Editing a minibinder against a bacterial DUF4160 protein

The target is a bacterial DUF4160 domain-containing protein, and the sequence used may represent just one domain. Its binding site spans several strands and their adjoining loops.

Target sequence: MSPTVKREGKYRFFFNSREETRRHVHVATADGNAKYWLQPRIELATYYNLSSKELEEIEDLVREYANEITSAWNRHFGQ

Starting minibinder, 77 residues: SAEERSARSLERILAFLGGRASGEERARMERLWARLARVHSVRQQEGFAAFVIENRYSAEDVLNQLEETVEEAEAAQ

Here is the predicted structure of the unmutated complex.
Amino acid sequence: MSPTVKREGKYRFFFNSREETRRHVHVATADGNAKYWLQPRIELATYYNLSSKELEEIEDLVREYANEITSAWNRHFGQ
Amino acid sequence: SAEERSARSLERILAFLGGRASGEERARMERLWARLARVHSVRQQEGFAAFVIENRYSAEDVLNQLEETVEEAEAAQ
Repeated sequence: MSPTVKREGKYRFFFNSREETRRHVHVATADGNAKYWLQPRIELATYYNLSSKELEEIEDLVREYANEITSAWNRHFGQ
Repeated sequence: SAEERSARSLERILAFLGGRASGEERARMERLWARLARVHSVRQQEGFAAFVIENRYSAEDVLNQLEETVEEAEAAQ
């Protein structure tokens, strides 16, 4: 299965399988989940049960760690 | 009831997967779902089901998503 990429506070970043070739990352929280695209730009794909504030925090973290997350994607899926 | 709504959300996922989920995968989903139901409201459970169906996940991805979600929710207890 896909390992956890990183955990930052209450946010767990992880990957699923490579059914979609477009780079993305999943974020699990206590209450809900989000999916963010990493290419061509960072943007929210879909989510459930997260507040606007939580989505802002997650997006900030995805942007901050974008290079680390993308490197992990490439390493995990053998680009 | 809450119990009925929880069961229906799991049934939606299992119906979506159909034969793409082995008996063992279904049994594992049922065990993880029982854990999820202790830490998520029925509305959260409905959200989870819609999310995995919308993303067209395989049985393997549903199990991974469920495990990650349950672990994070339990850690927040």

The binder meets the site through helices 3 and 4 and nearby loops. Every structure and outcome here comes from prediction, not from measurement. Each variant is made from, and compared with, the best design so far, called the template.

Gln65Leu replaces a helix 4 glutamine that rests on target Phe14 and hydrogen-bonds to Asn16 and Asn33. The variant is predicted to bind more strongly and becomes the template. Leucine keeps the Phe14 contact without those bonds, so a nonpolar side chain probably suits this spot beside an aromatic ring.

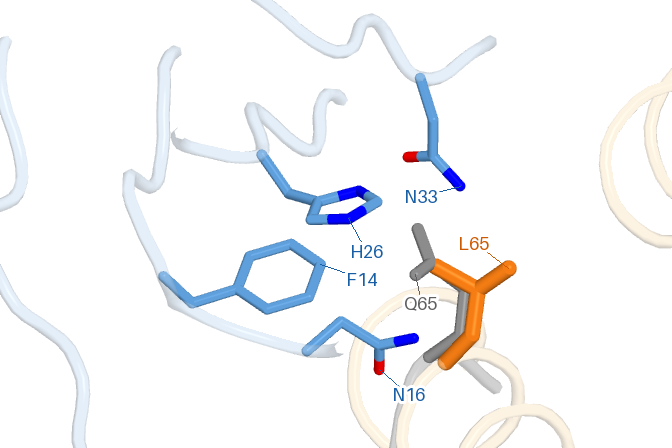
Gln65Leu, with the old side chain gray, the new one orange, and target Phe14, Asn16, His26 and Asn33 blue. Throughout, dashed lines are the polar contacts of just the one model drawn; the text goes by what most predictions agree on, which may be fewer bonds.

Glu72Val, also in helix 4, removes a glutamate that pairs with target Arg7 and touches Ala28 and Thr29. The modelled interaction strengthens, and the edit is kept. Valine lies against target Arg12, Ala28 and Thr29, where compact packing seems worth more than the salt bridge.

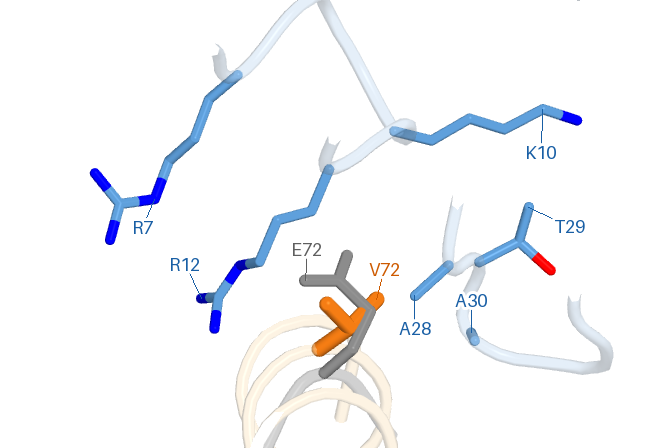
Glu72Val beside target Arg7, Arg12, Ala28 and Thr29.

Gln44Phe + Phe48Val + Tyr57Ser alters helix 3 and the following loop, where the old residues contact the target's Asp31 backbone, Tyr48 and His26, respectively. This binder is expected to bind far more weakly, and the template stands. It cannot be placed reliably on the target, and no single edit can be blamed.

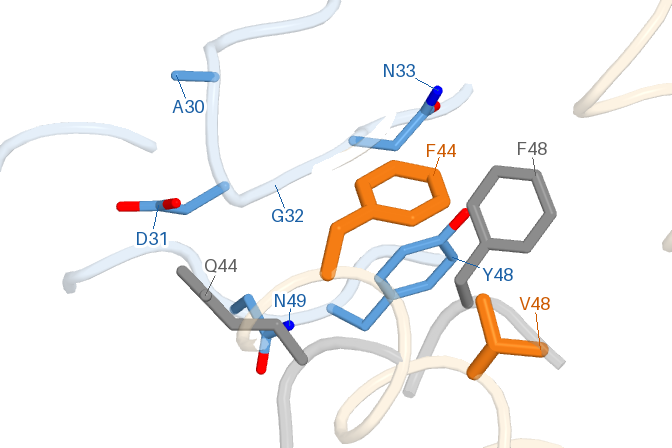
Gln44Phe and Phe48Val with target Asp31, Asn33 and Tyr48.

Phe48Tyr + Val72Ile adds a hydroxyl to the ring touching target Tyr48 and enlarges the valine against Arg12, Ala28 and Thr29. The model suggests that the pair severely hinders recognition, so both edits are dropped. Conservative as they look, they leave no trustworthy complex from which to read a cause.

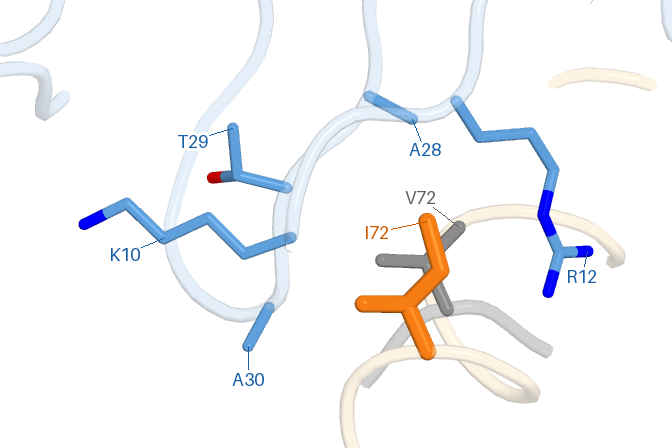
Val72Ile with target Arg12, Ala28 and Thr29.

Ala75Glu puts a charge on a helix 4 position with no stable target contact. In the prediction, the binder is about as sticky as before, and the template is unchanged. Glutamate forms salt bridges with target Arg7 and Arg12, which may only just repay the cost of shedding water.

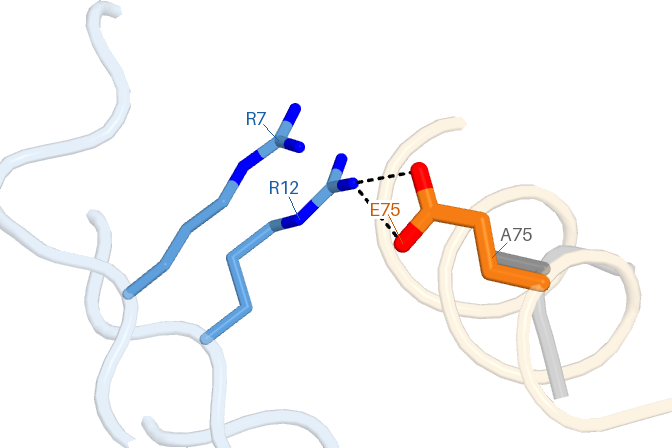
Ala75Glu beside target Arg7 and Arg12.

Thr69Gln lengthens a helix 4 residue that hydrogen-bonds to target Asn33. The binder is predicted to hold less tightly, so threonine stays. Glutamine bonds to target Asn33, Tyr48 and the backbone of Thr29 and Gly32, but binder Gln44 loses its bond to the target's Asp31 backbone. That disturbance may offset the gains, though the contacts alone do not settle it.

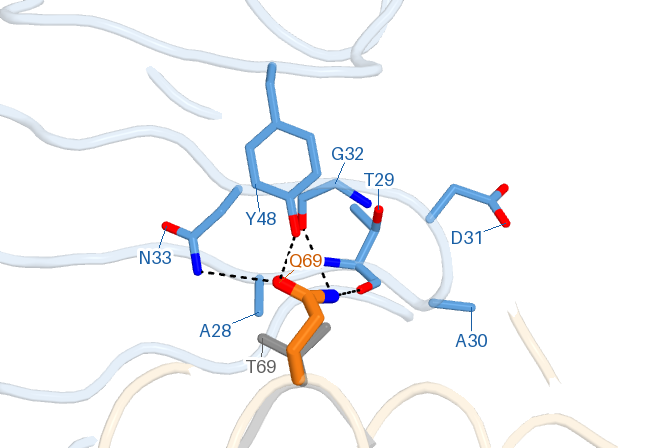
Thr69Gln among target Thr29, Gly32, Asn33 and Tyr48.

Tyr57Phe removes the hydroxyl from a loop tyrosine that both touches and hydrogen-bonds to target His26. Weaker binding is expected, and the variant is set aside. The ring still meets His26, but that bond disappears, as does binder Gln44's bond to the target backbone. Despite new contacts elsewhere, the hydroxyl appears to matter.

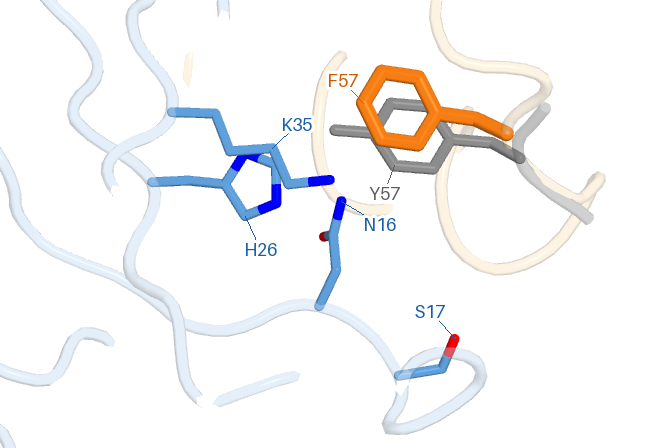
Tyr57Phe near target His26 and Lys35.

Val72Trp puts the largest side chain where valine meets target Arg12, Ala28 and Thr29. The computed interaction weakens sharply, and valine is retained. Tryptophan keeps those neighbours, reaches target Arg7, Lys10 and Tyr11, and adds bonds to the backbone. Perhaps accommodating its bulk costs more than these contacts return.

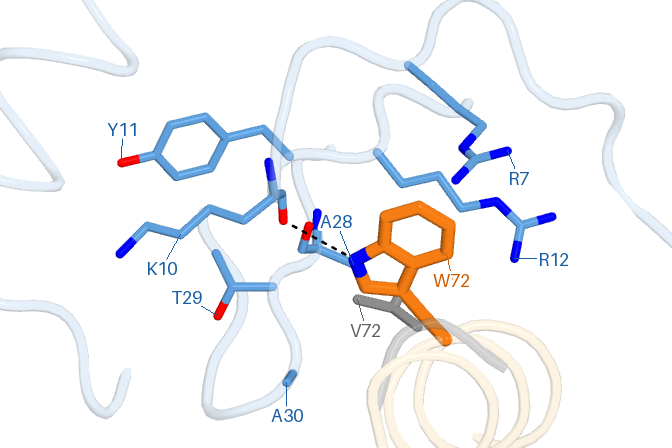
Val72Trp among target Arg7, Lys10, Tyr11, Arg12 and Ala28.

Phe48Trp enlarges the helix 3 ring lying against target Tyr48. This binder is predicted to bind much more weakly and is discarded. Tryptophan only grazes target Asn33 and Tyr48, while binder Gln44 and Tyr57 lose their bonds to the target's Asp31 backbone and His26. The larger ring probably cannot settle where phenylalanine does.

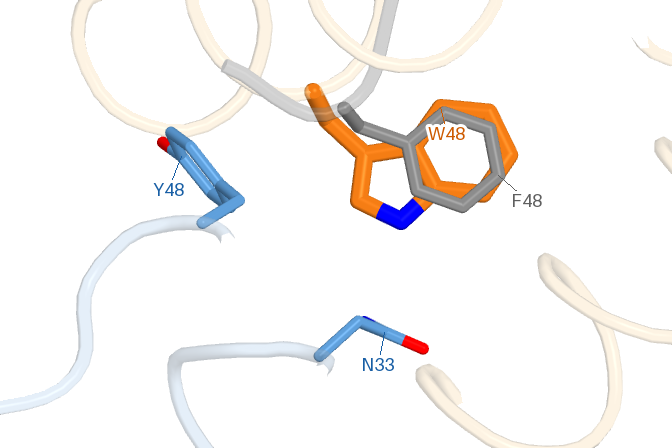
Phe48Trp beside target Asn33 and Tyr48.

Phe51Arg replaces a helix 3 ring nestled against target Asn33, Thr46, Tyr47 and Tyr48. The model suggests greatly impaired recognition, so phenylalanine remains. No dependable bound arrangement emerges, and a flexible, charged side chain is plausibly a poor match for this partly aromatic patch.

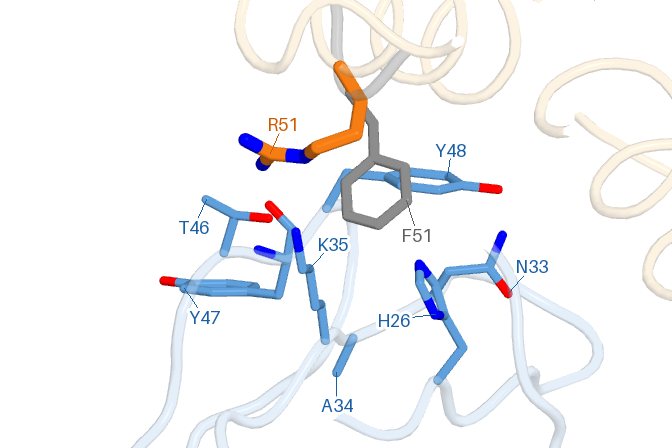
Phe51Arg, overlaid on the earlier design's pose, with target Asn33, Thr46, Tyr47 and Tyr48.

Asp61Leu + Glu68Met makes two helix 4 acids nonpolar. The aspartate touches target Asn16 and bonds to Ser17's backbone, while the glutamate pairs with Arg12 and touches Phe14. The modelled binder becomes less sticky, and neither edit is kept. Both replacements pack against the same neighbours, but the Ser17 bond and the salt bridge vanish, suggesting that polarity helps at one or both positions.

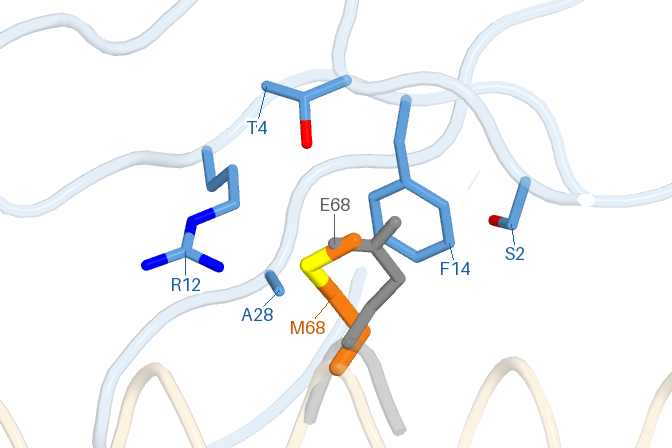
Glu68Met beside target Arg12 and Phe14.

Phe16Tyr + Glu68Asn + Thr69Gln changes a helix 1 residue without lasting target contact, the glutamate on target Arg12 and Phe14, and the threonine bonded to Asn33. Tighter binding is predicted, and all three enter the template. Binder Tyr16 remains out of contact, while the asparagine bonds to target Arg12 and touches Phe14. The glutamine bonds to target Tyr48 and the backbone of Thr29 and Ala30, and binder Gln44 and Ser58 gain bonds to target Asn49 and Glu19. Since Thr69Gln alone fared worse, either its effect depends on context or its companions outweigh it.

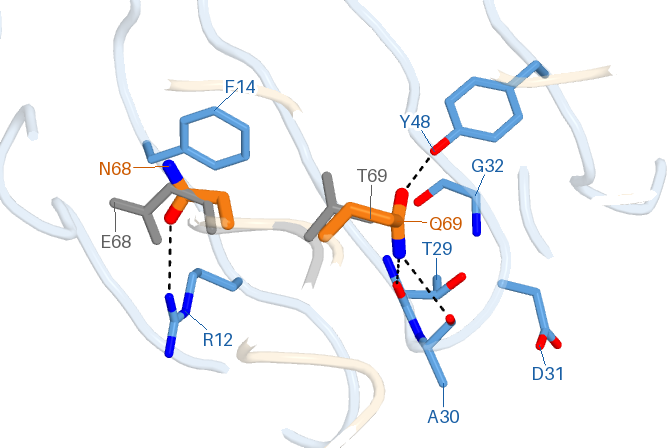
Thr69Gln and Glu68Asn with target Arg12, Phe14, Thr29, Ala30 and Tyr48.

His40Arg + Phe51Trp + Asn64Ser alters a loop histidine at target Ala30 and Asp31, the ring on Thr46 through Tyr48, and a helix 4 asparagine bonded to Ser2, Phe15 and Asn16. Binding is expected to be on par with the template, which stays. Arginine pairs with target Asp31, tryptophan adds a bond to Thr46, and serine bonds to Ser2 and Asn16. The edits may each be tolerated, or their effects may cancel.

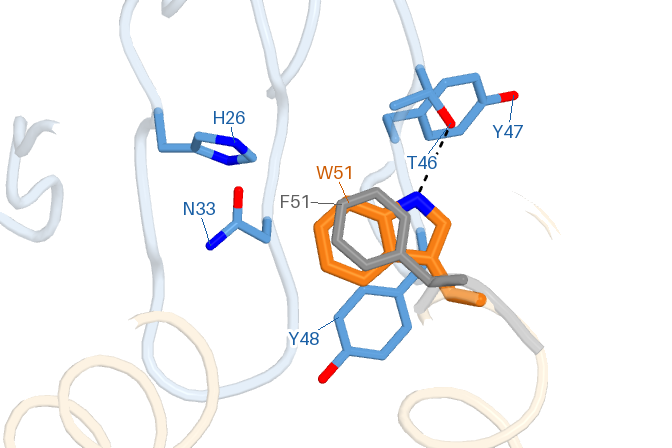
Phe51Trp against target His26, Thr46, Tyr47 and Tyr48.

Gly47Asn + Ala75Glu changes a helix 3 glycine that just brushes target Tyr48 and Asn49, along with the alanine lacking a steady partner. The computed interaction strengthens, and both edits are carried forward. Asparagine hydrogen-bonds to target Asn49, and glutamate pairs with Arg12. Ala75Glu was neutral earlier, which hints at the asparagine, but the template has since changed, so the credit remains uncertain.

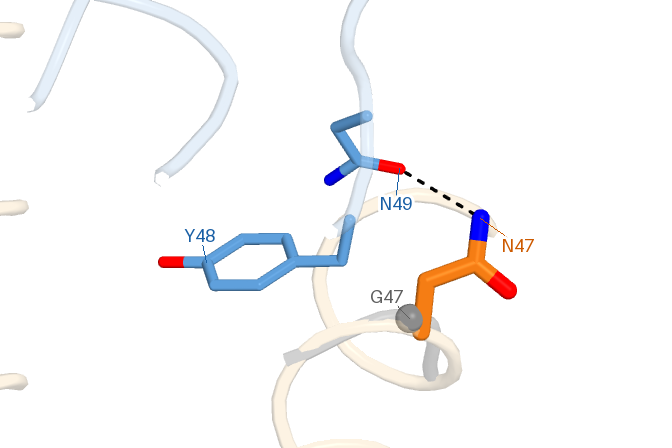
Gly47Asn beside target Tyr48 and Asn49.

Leu65Tyr puts a ring where leucine now touches target Phe14, Asn16 and His26. This binder is predicted to bind more weakly, so leucine stays. Tyrosine bonds to His26, but binder Tyr57 loses its packing there and binder Asn55 lets go of target Thr46. The ring probably crowds its neighbours.

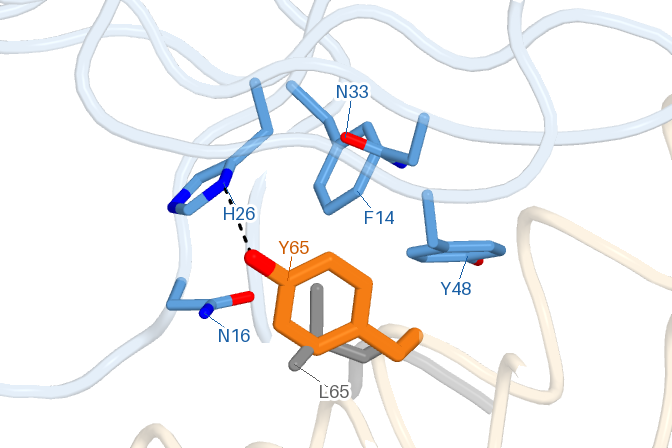
Leu65Tyr among target Phe14, His26 and Asn33.

Leu65Phe + Asn68Asp replaces that same leucine and the asparagine contacting target Arg12 and Phe14. The model suggests much poorer recognition, and the template holds. Phenylalanine trades target Phe14 for Asn33, aspartate bonds to Ser2 instead of Arg12, and binder Tyr57 and Asp61 lose contacts. Crowding may again contribute, though the edits cannot be separated.

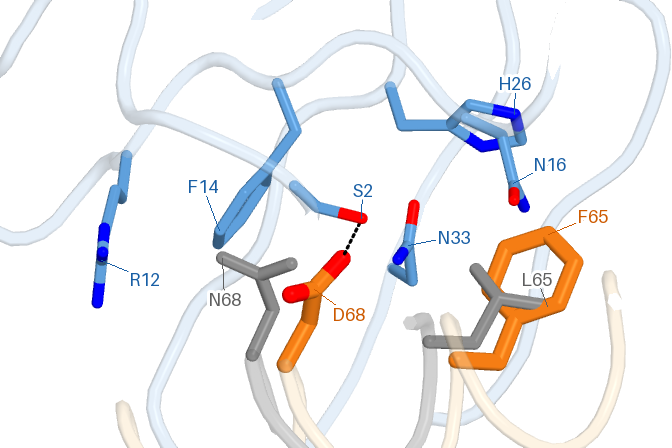
Leu65Phe and Asn68Asp with target Ser2, Arg12, Phe14 and His26.

Ser58Thr + Asn64Arg changes a loop serine bonded to target Glu19 and the asparagine bonded to Asn16 and the backbone of Ser2 and Phe15. Looser binding is predicted, and neither edit is adopted. Threonine scarcely reaches Glu19, while arginine lies along target Met1, Ser2 and Asn16, bonding to Met1's backbone. The original short polar side chains seem better placed.

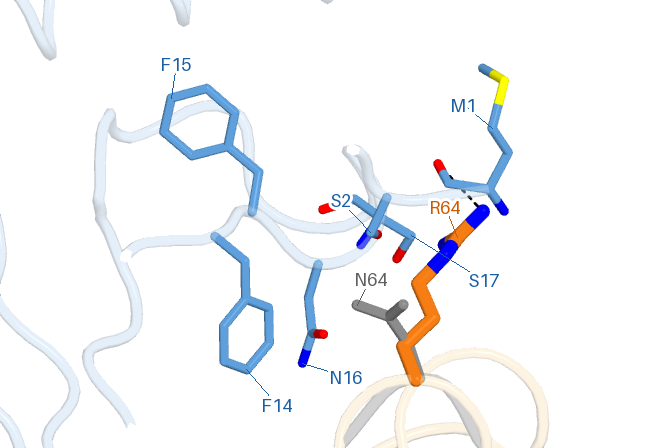
Asn64Arg near target Met1, Ser2, Phe15 and Asn16.

The best design overall carries Phe16Tyr + Gly47Asn + Gln65Leu + Glu68Asn + Thr69Gln + Glu72Val + Ala75Glu. It is predicted to bind far better than the starting design, with a confidently modelled interface.

Final sequence: SAEERSARSLERILAYLGGRASGEERARMERLWARLARVHSVRQQENFAAFVIENRYSAEDVLNLLENQVEVAEEAQ

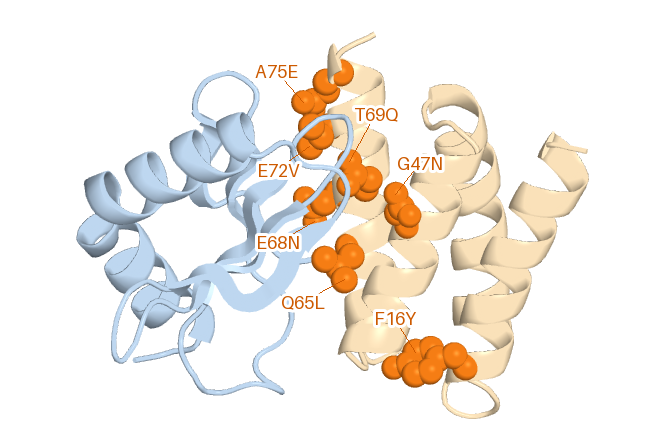
The final complex, with the target pale blue, the binder pale orange and side chains that differ from the start as orange spheres.

Against this target, the predictions favor nonpolar side chains of closely matched size. On binder helix 4, that means leucine at 65 against target Phe14 and His26, and valine at 72 against target Arg12, Ala28 and Thr29. On helix 3, they favor phenylalanine at 48 and an aromatic ring at 51, covering the target's Thr46 to Tyr48 stretch.

Around that core, they favor well-placed polar groups, most clearly binder Tyr57 bonding to target His26. Binder Gln44, Asn47, Ser58, Asp61, Asn64, Asn68, Gln69 and Glu75 add to this network, although their support comes from combined edits. The changes to avoid are rings at binder position 65, tryptophan at 48 or 72, arginine at 51 and loss of the hydroxyl at 57. Extra contacts alone do not reliably improve predicted binding, so each should be weighed against what its neighbours give up.